# Antibody Fv variants against a peptidase M1 domain

The target was the peptidase M1 alanyl aminopeptidase C-terminal domain-containing protein from Pseudomonadota.

Target (residues unprefixed): MGTPNRIHAVSGGLAANPVNTWSFGVDHFIELAAYLDEKNPILGSRLLQVLSRWYTLAEPQRSQVQQALKALQPKVKSKNVAETLNSLLSI

Starting Fv (heavy chain H:, light chain L:, each numbered sequentially): VH: EVQLQQSGTVLARPGASVKMSCEASGYTFTSPDMHWLKKRPGQGLEWIGTIDPKLGTTSYNQRFKGKAKLTAVTSTSTAYMELSSLTNEDSAVYYCTREELGKDLVIVLEYWGQGTTLTVSS VL: DIQMTQTTSSLSASLGDRVTISCRASQDIGDYLTWYQQKPDGTVKLLIYYSSILQSGVPSRFSGSGSGTDYSLTISNLEQEDVANYFCQQSREYPLTFGGGTKLEIK

Co-folded model of the target and the binder:
Amino acid sequence: MGTPNRIHAVSGGLAANPVNTWSFGVDHFIELAAYLDEKNPILGSRLLQVLSRWYTLAEPQRSQVQQALKALQPKVKSKNVAETLNSLLSI
Amino acid sequence: EVQLQQSGTVLARPGASVKMSCEASGYTFTSPDMHWLKKRPGQGLEWIGTIDPKLGTTSYNQRFKGKAKLTAVTSTSTAYMELSSLTNEDSAVYYCTREELGKDLVIVLEYWGQGTTLTVSS
Amino acid sequence: DIQMTQTTSSLSASLGDRVTISCRASQDIGDYLTWYQQKPDGTVKLLIYYSSILQSGVPSRFSGSGSGTDYSLTISNLEQEDVANYFCQQSREYPLTFGGGTKLEIK
């Protein structure tokens, strides 16, 4: 299964069962984003864009996402992932 | 068979706006990103930007922010590009191209539309 | 932005020749380099991606090599149908950027 399929699978899991999937999905989502930051920054940026409306999530998911995105910030080296991450956190 | 059919030649005056289309068939429109490129004679291709047709999210080359606006309509499998405040420098052939993901997570531009020629003249 | 440079804008060669077209990136692009062929009628065909992976349906007389900032496209046993513009593209980061192209002619 290629990276687009993995991105779709993670996004679909988050949509289908947000409470439980979010707890496991957020951590794996962030790990995948960090991996793609090194391997393919364009895809890393695209992965993060799935969370473009994270600020509309109900608690506790909204805080979990925010914390994960902030934890990712110092790990990001690429221009494209950094720009997308900063945009997400500036909401 | 994947096909990208672009709208026809456009003649426009400086200062006007134009909206051109790229109608996709032969694949699930919402999965791959659609890219837009500009080609002027004697110059290399320029990347304008890309759109995720499902999410509507876009990434633009800084040189085209404010100039180009990308949209997509999933019900008709059509991507659009609007160019505003046209000048002579906007005269070019414009391509839509659907990305494909190759081995090792490489993004490639495998399928290209036939191009839309825009001529801006007073 | 990553600048892509093809210093040779045109190249003339004979049928059966081996030609090499060069492409240089302004920074390391990690083999995220793609070669395209644009025929005189305007149609564009993907030849090689990830520096050296031959696209399906492309004749094996096309090959790619290089790493870091320096990449090459080699066409062996040149044929008349190879008359085209050849350009490189990096896909390491946005904005995607392209070389200016090298026009290949048969003398």
């Amino acid at each position: 299964m290629g990276t687009p399929n993995r991105i779709h699978a993670v996004s679909g899991g988050l949509a289908a069962n947000p409470v439980n999937t979010w707890s496991f999905g957020v951590d794996h989502f962030i790990e995948l984003a960090a991996y793609l930051d090194e391997k393919n920054p364009i895809l890393g940026s695209r992965l993060l864009q799935v969370l473009s409306r994270w600020y509309t999530l109900a608690e506790p998911q909204r805080s979990q996402v925010q914390q994960a995105l902030k934890a990712l910030q110092p790990k990001v080296k690429s221009k494209n992932v950094a720009e997308t991450l900063n945009s997400l956190l500036s909401i | 068979e994947v096909q990208l059919q672009q709208s026809g030649t456009v003649l426009a005056r400086p200062g006007a706006s134009v909206k051109m289309s790229c109608e996709a068939s032969g694949y699930t429109f919402t999965s791959p990103d659609m890219h837009w490129l500009k080609k002027r004679p004697g110059q290399g291709l320029e990347w304008i930007g890309t759109i995720d047709p499902k999410l509507g999210t876009t990434s633009y080359n800084q040189r085209f922010k404010g100039k180009a606006k990308l949209t997509a309509v999933t019900s008709t499998s059509t991507a659009y590009m609007e160019l505003s405040s046209l000048t002579n420098e906007d005269s070019a052939v414009y391509y839509c191209t659907r990305e494909e993901l190759g081995k090792d997570l490489v993004i490639v531009l495998e399928y290209w539309g036939q191009g839309t020629t825009l001529t801006v003249s007073s | 932005d990553i600048q892509m440079t093809q210093t040779t804008s045109s190249l003339s060669a004979s049928l059966g020749d081996r030609v090499t077209i060069s492409c240089r990136a302004s920074q390391d692009i990690g083999d995220y380099l793609t070669w395209y062929q644009q025929k005189p009628d305007g149609t564009v065909k993907l030849l090689i991606y990830y520096s050296s992976i031959l696209q399906s349906g492309v004749p094996s007389r096309f090959s790619g090599s290089g790493s870091g900032t320096d990449y090459s496209l080699t066409i062996s046993n040149l044929e008349q149908e190879d008359v085209a513009n050849y350009f490189c593209q990096q896909s390491r980061e946005y904005p995607l950027t392209f070389g200016g192209g090298t026009k290949l002619e048969i003398k």

All structures and binding outcomes were computed rather than measured.

## H:E99V + H:V106I

Introduced into the starting template, H:E99V + H:V106I was a predicted setback for binding. H:Glu99 in CDR-H3 had formed a salt bridge with target Arg46, which valine could not replace, and position H:106 made no steady contact either way. Arg46 gained a bridge to H:Asp52 but lost its hydrogen bond to L:Tyr94, apparently a poor exchange.

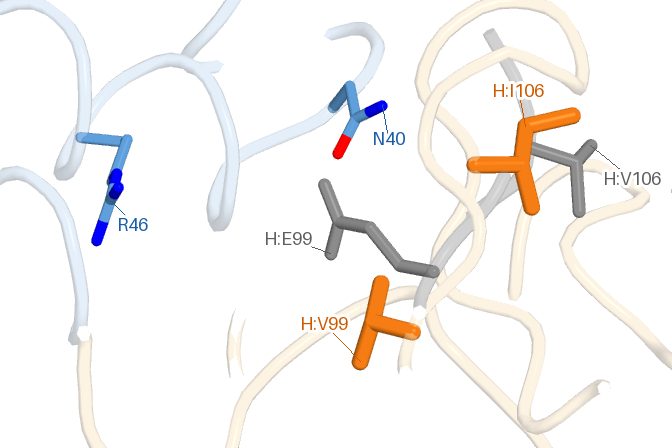
H:E99V + H:V106I near Asn40 and Arg46, with old side chains gray, new ones orange and target residues blue. Throughout, dashed lines are the polar contacts of just the one model drawn; the discussion ignores those that don't recur across predictions.

## H:T57S + H:V106T

Checked in silico, H:T57S + H:V106T looked neutral. Serine gave up the faint contact of H:Thr57 in CDR-H2 with Gln49, while H:Thr106 just reached Asn40. Both positions seemed peripheral, and the template was retained.

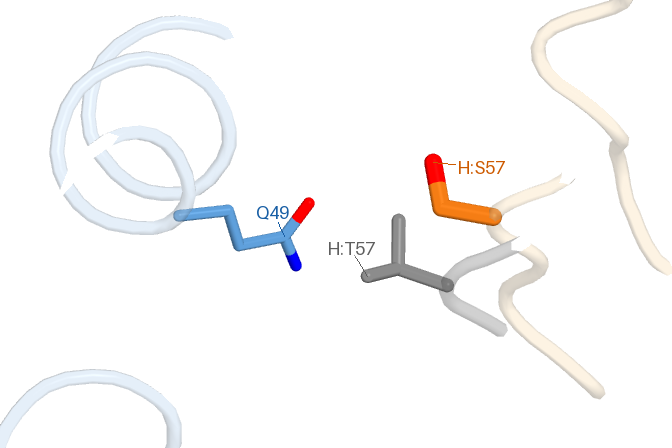
H:T57S near Gln49.

## L:Y32D + L:Y94F

The predicted verdict on L:Y32D + L:Y94F was a large loss. L:Tyr32 in CDR-L1 had hydrogen-bonded to the Lys39 backbone, and L:Tyr94 in CDR-L3 to Arg46. Both hydroxyl donors were removed, but without a reliable pose the cause remained uncertain.

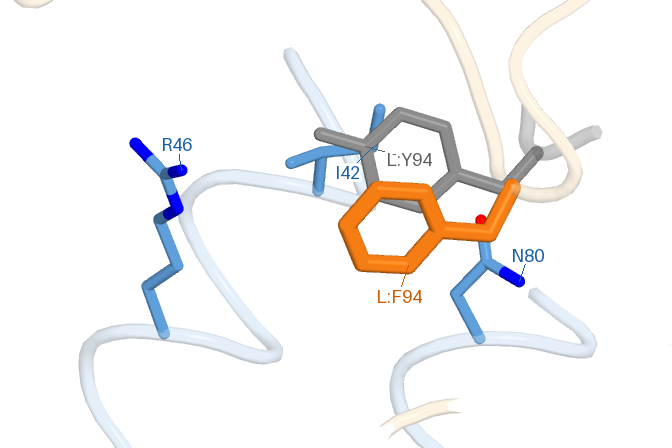
L:Y94F near Ile42, Arg46 and Asn80.

## L:Y94W + L:L96F

L:Y94W + L:L96F left the Fv a weaker predicted binder. Tryptophan packed against Ile42 and Asn80 and kept the backbone hydrogen bond to Asn80, but lost the bond to Arg46. L:Phe96 met Ile42 more fully than leucine had, so extra aromatic packing was apparently insufficient.

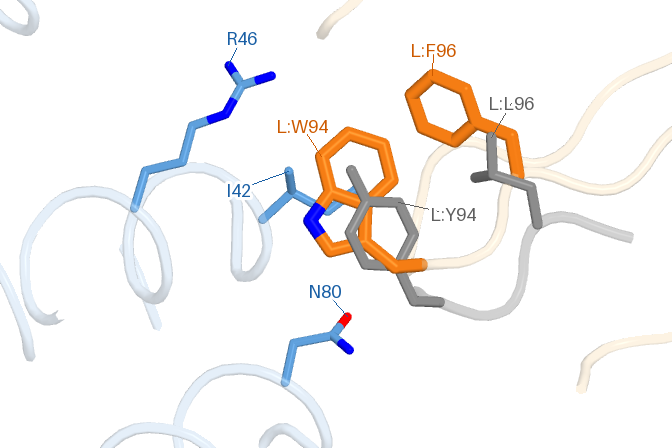
L:Y94W + L:L96F near Ile42, Arg46 and Asn80.

## H:L55T + L:E93T

Predicted affinity after H:L55T + L:E93T was essentially unchanged, and the template stood. Position H:55 made no steady contact with either side chain. L:Thr93 traded glutamate's marginal contacts for packing on Pro41, perhaps offsetting a lost salt bridge between framework L:Asp1 and Lys79.

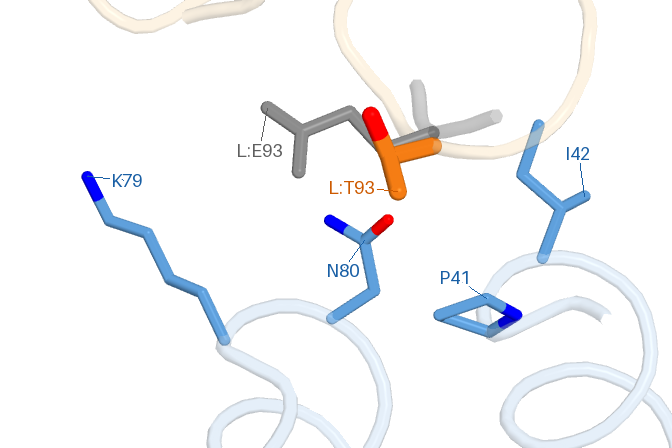
L:E93T near Pro41, Ile42, Lys79 and Asn80.

## H:L105G + L:Y94Q

Introducing H:L105G + L:Y94Q improved predicted binding, and this candidate became the template. H:Leu105 in CDR-H3 had only grazed Asn40 and Leu43, whereas glycine made a backbone hydrogen bond to Asn40, possibly by fitting closer to that target loop. L:Gln94 preserved the Ile42 packing and Asn80 backbone bond, and tyrosine's bond to Arg46 proved dispensable here.

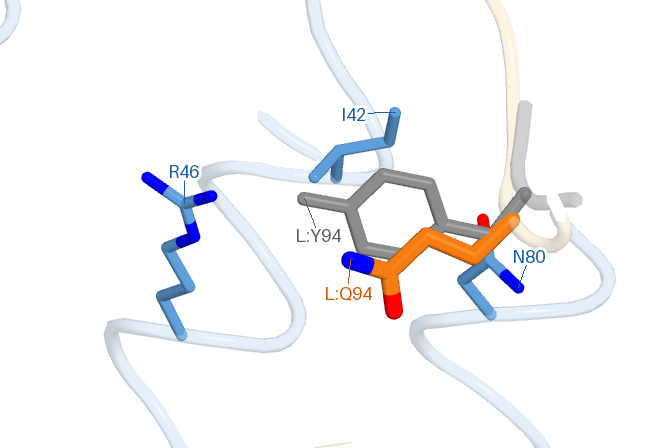
L:Y94Q near Ile42, Arg46 and Asn80.

## H:D33Y + L:Y32H + L:Q94H

In silico, H:D33Y + L:Y32H + L:Q94H looked like an upgrade, and all three changes were carried forward. H:Tyr33 in CDR-H1 replaced a salt bridge with packing against Arg46, whose flat guanidinium group suits aromatic rings. L:His32 maintained the Lys39 backbone bond and Asn40 packing, while L:His94 kept glutamine's contacts and added a backbone bond to Lys79. Their individual contributions were not separated.

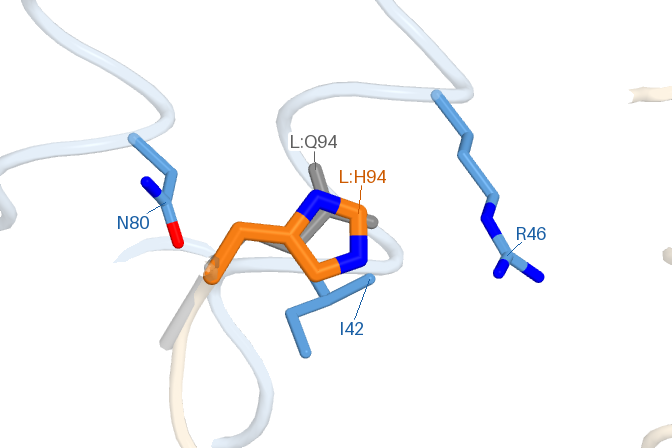
L:Q94H near Ile42, Arg46 and Asn80.

## H:Y33D + H:G105L

For H:Y33D + H:G105L, the computed verdict was a large loss. These reversions restored the H:Asp33 salt bridge to Arg46 and retained the Asn40 backbone bond, while L:Asp1 lost Lys79. The result suggested that ring packing at H:33, minimal bulk at H:105, or both mattered more than the recovered charge pair.

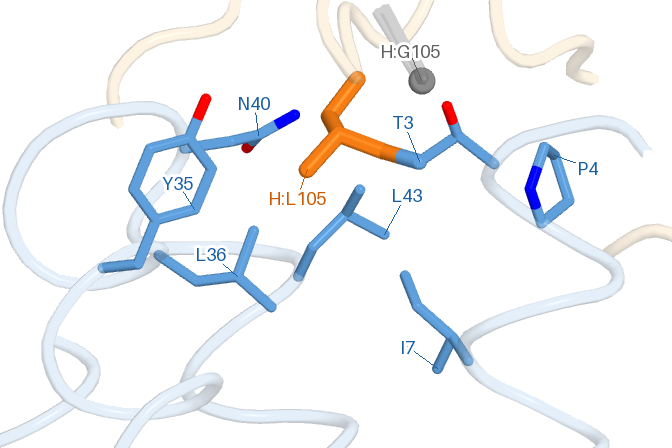
H:G105L near Thr3, Pro4, Ile7, Tyr35, Leu36, Asn40 and Leu43.

## L:S91T + L:P95Y + L:L96G

L:S91T + L:P95Y + L:L96G made the Fv a much weaker predicted binder, with no dependable pose. The original residues had only brushed Ile42 or Lys79. Removing a proline and adding a glycine may have loosened CDR-L3.

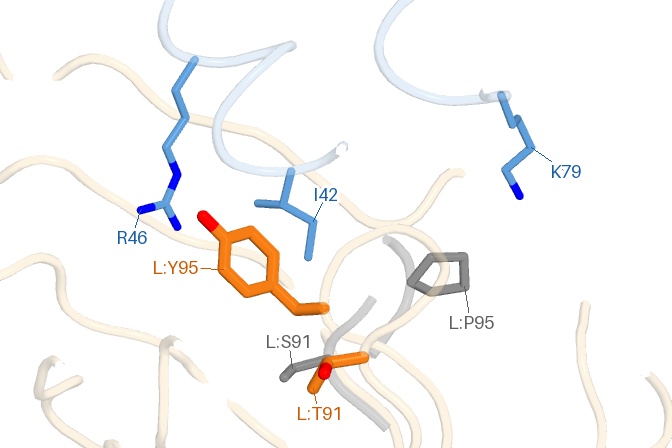
L:P95Y + L:S91T overlaid on the template's pose, near Ile42, Arg46 and Lys79.

## L:S91I + L:R92T + L:L96R

Predicted affinity fell sharply after L:S91I + L:R92T + L:L96R, and the Fv could not be placed confidently. L:Arg92 had hydrogen-bonded to the Glu38 backbone and packed on Pro41. Threonine probably lacked that reach, while L:Arg96 would have brought charge beside hydrophobic Ile42.

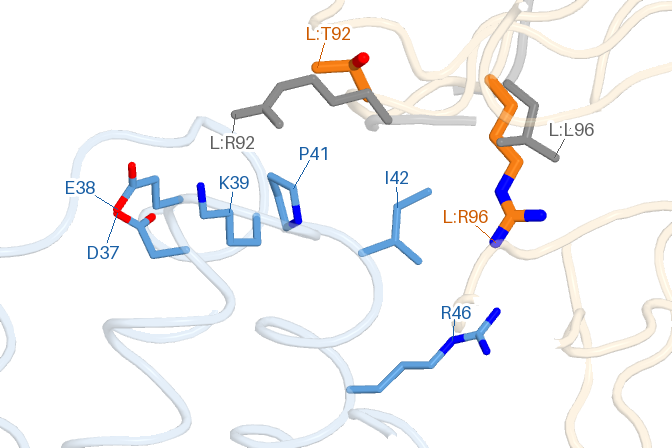
L:R92T + L:L96R overlaid on the template's pose, near Asp37, Glu38, Lys39, Pro41, Ile42 and Arg46.

## H:E99T + L:R92I

Introduced together, H:E99T + L:R92I dealt predicted binding a severe setback. No convincing pose emerged. Threonine lacked the charge that had paired H:Glu99 with Arg46, and isoleucine had no side-chain donor for the Glu38 backbone.

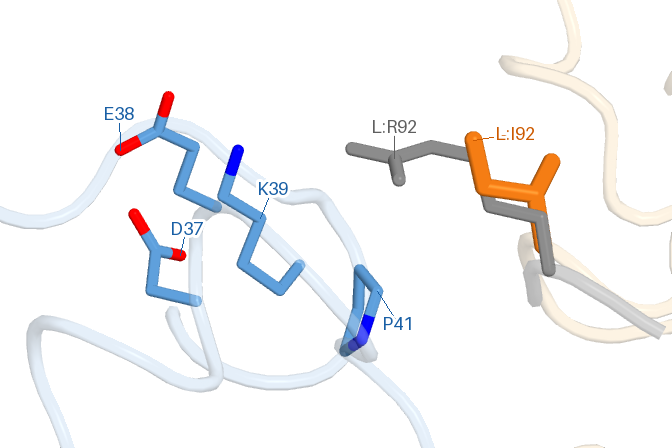
L:R92I overlaid on the template's pose, near Asp37, Glu38, Lys39 and Pro41.

## H:H35E + H:V106L + L:R92N

Checked computationally, H:H35E + H:V106L + L:R92N looked like a major downgrade. The Fv adopted a different pose, in which H:Glu35 bridged to Arg46 and H:Leu106 had no steady partner. L:Asn92 merely skimmed Arg6 and His8, suggesting that the new bridge could not compensate for leaving Glu38 and Pro41.

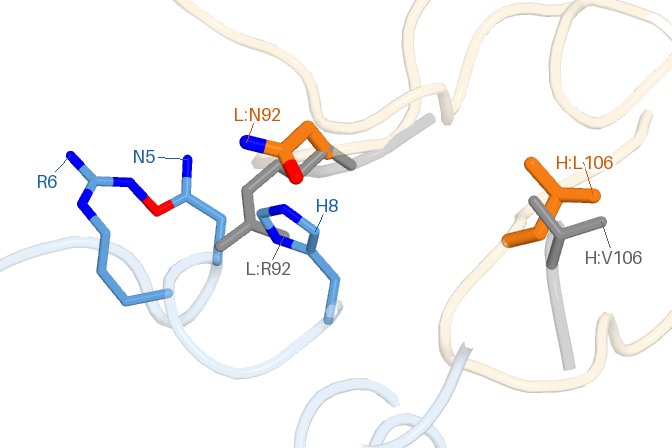
L:R92N + H:V106L near Asn5, Arg6 and His8, with the template overlaid on the candidate's pose.

## H:E99Q + H:G105I + L:P95V

The prediction for H:E99Q + H:G105I + L:P95V was a large loss, with no trustworthy pose. Glutamine kept glutamate's shape but not its charge for Arg46. Branched isoleucine may also have crowded Asn40, and valine removed proline's constraint on CDR-L3.

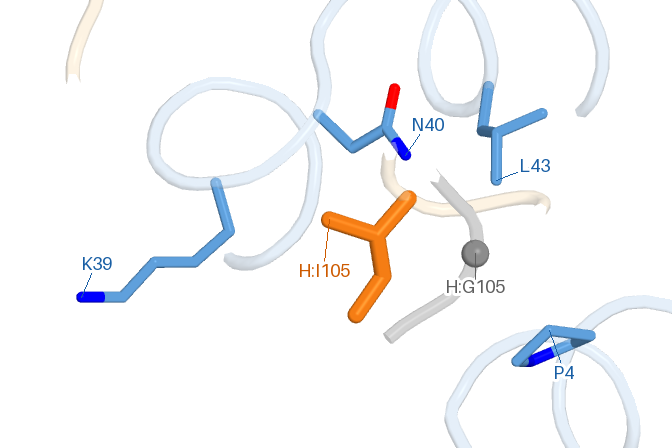
H:G105I overlaid on the template's pose, near Pro4, Lys39, Asn40 and Leu43.

## H:Y33S + H:H35D + H:I107F

H:Y33S + H:H35D + H:I107F left a far weaker predicted binder. The Fv docked differently, and none of the new residues held a steady contact. Losing both the H:Tyr33 ring at Arg46 and the aliphatic fit of H:Ile107 against Ile42 and Leu43 plausibly undermined the original pose.

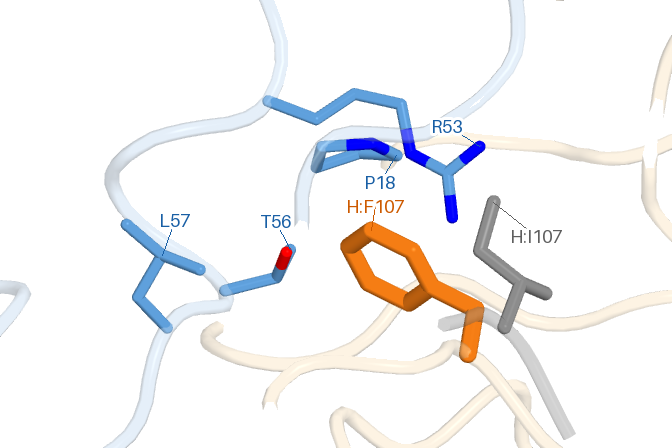
H:I107F near Pro18, Arg53, Thr56 and Leu57, with the template overlaid on the candidate's pose.

## H:V106G + L:S91R

Computed affinity after H:V106G + L:S91R was greatly reduced. The two positions kept their faint contacts with Asn40 and Ile42, respectively, while L:His94 lost its backbone bond to Lys79. These small differences did not readily explain the size of the drop.

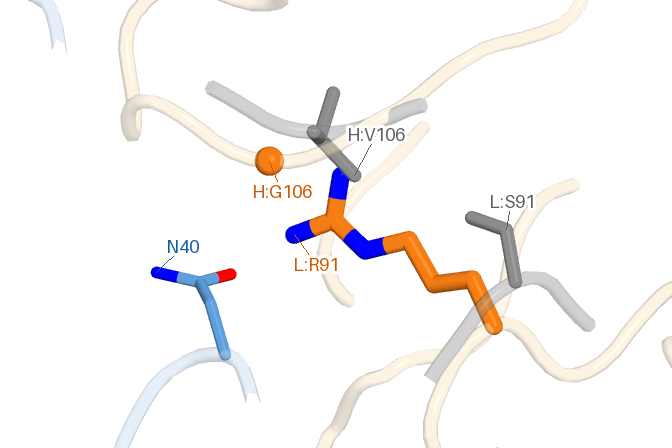
H:V106G + L:S91R near Asn40.

## H:Y33R + H:D104E

Introducing H:Y33R + H:D104E set predicted binding back. H:Arg33 still packed on Arg46 but placed two positive charges together, a likely penalty. H:Glu104, like the aspartate before it, only grazed Pro4 and Asn40.

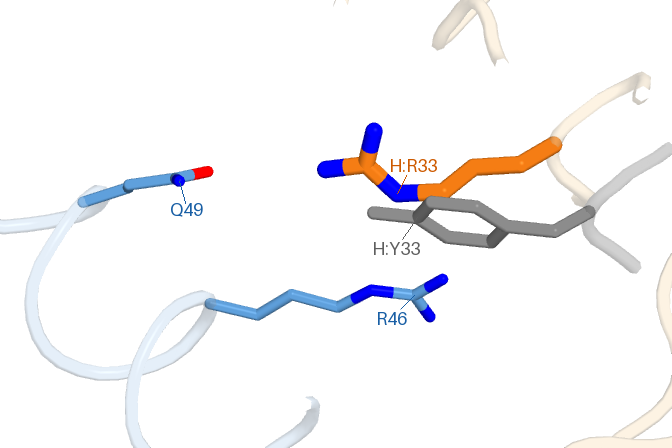
H:Y33R near Arg46 and Gln49.

## H:G105Y + L:R92V + L:E93V

In silico, H:G105Y + L:R92V + L:E93V looked like a steep downgrade, and the pose was unresolved. The valines could reproduce neither the L:Arg92 bond to Glu38 nor the salt bridge that L:Glu93 made with Lys79 in this template. Tyrosine also added bulk where glycine had met Asn40.

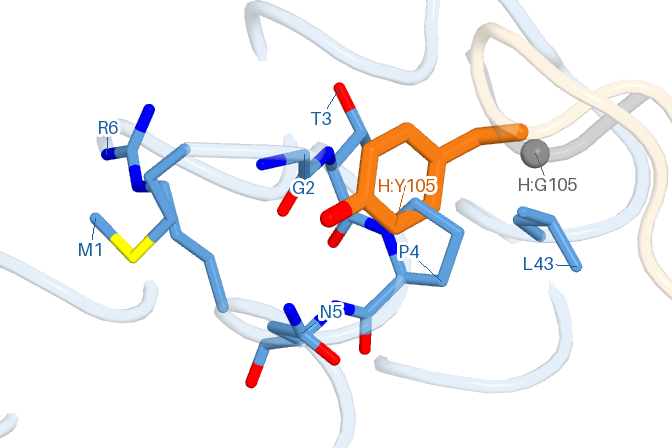
H:G105Y overlaid on the template's pose, near Met1, Gly2, Thr3, Pro4, Asn5, Arg6 and Leu43.

## L:H32W + L:L96W

The modelled verdict on L:H32W + L:L96W was a large loss. L:Trp32 retained histidine's contacts and reached Leu43, and L:Trp96 packed on Ile42. However, the pose shifted and Lys79 lost its bonds to both L:Glu93 and L:His94, suggesting that the larger rings displaced CDR-L3.

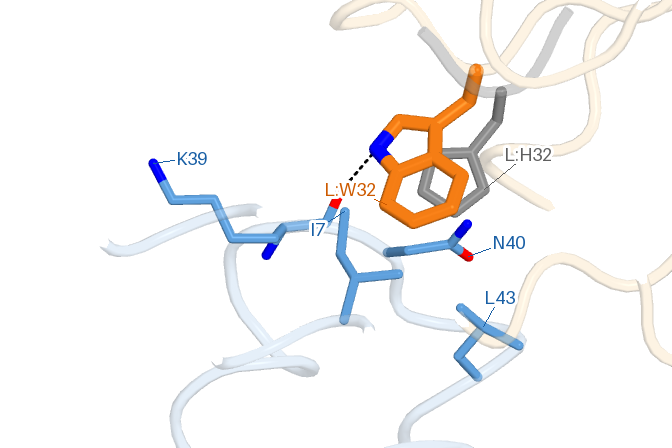
L:H32W near Ile7, Lys39, Asn40 and Leu43, with the template overlaid on the candidate's pose.

## Final design and target preferences

The best design carried H:D33Y + H:L105G + L:Y32H + L:Y94H. It was predicted to bind far better than the starting Fv, with moderate confidence in its interface.

Final Fv: VH: EVQLQQSGTVLARPGASVKMSCEASGYTFTSPYMHWLKKRPGQGLEWIGTIDPKLGTTSYNQRFKGKAKLTAVTSTSTAYMELSSLTNEDSAVYYCTREELGKDGVIVLEYWGQGTTLTVSS VL: DIQMTQTTSSLSASLGDRVTISCRASQDIGDHLTWYQQKPDGTVKLLIYYSSILQSGVPSRFSGSGSGTDYSLTISNLEQEDVANYFCQQSREHPLTFGGGTKLEIK

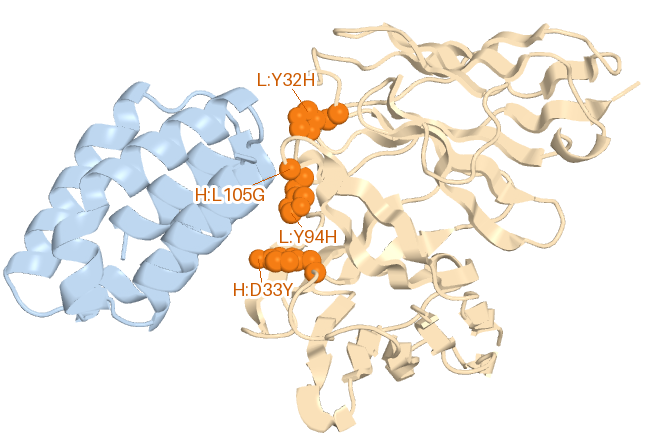
The final complex, with the target pale blue, the binder pale orange and side chains differing from the start as orange spheres.

Because changes were always combined, preferences at single positions remained inferences. Around Arg46, the predictions favored an acid at H:99 and an aromatic ring at H:33. Aliphatic H:Ile107 covered helical Ile42 and Leu43, H:Leu101 packed on Pro4, and glycine at H:105 suited the Asn40 loop.

On the light chain, they favored compact histidines at L:32, beside Lys39 and Asn40, and at L:94, beside Ile42, Lys79 and Asn80. A long hydrogen-bond donor, L:Arg92, spanned Pro41 and the Glu38 backbone, while acidic L:Asp1 and L:Glu93 paired with Lys79.

The predictions disfavored candidates that neutralized H:Glu99, put positive charge at H:33, enlarged H:Gly105, or replaced L:Ser91, L:Arg92, L:Pro95 or L:Leu96. They also discouraged added bulk that bought packing at the expense of polar contacts.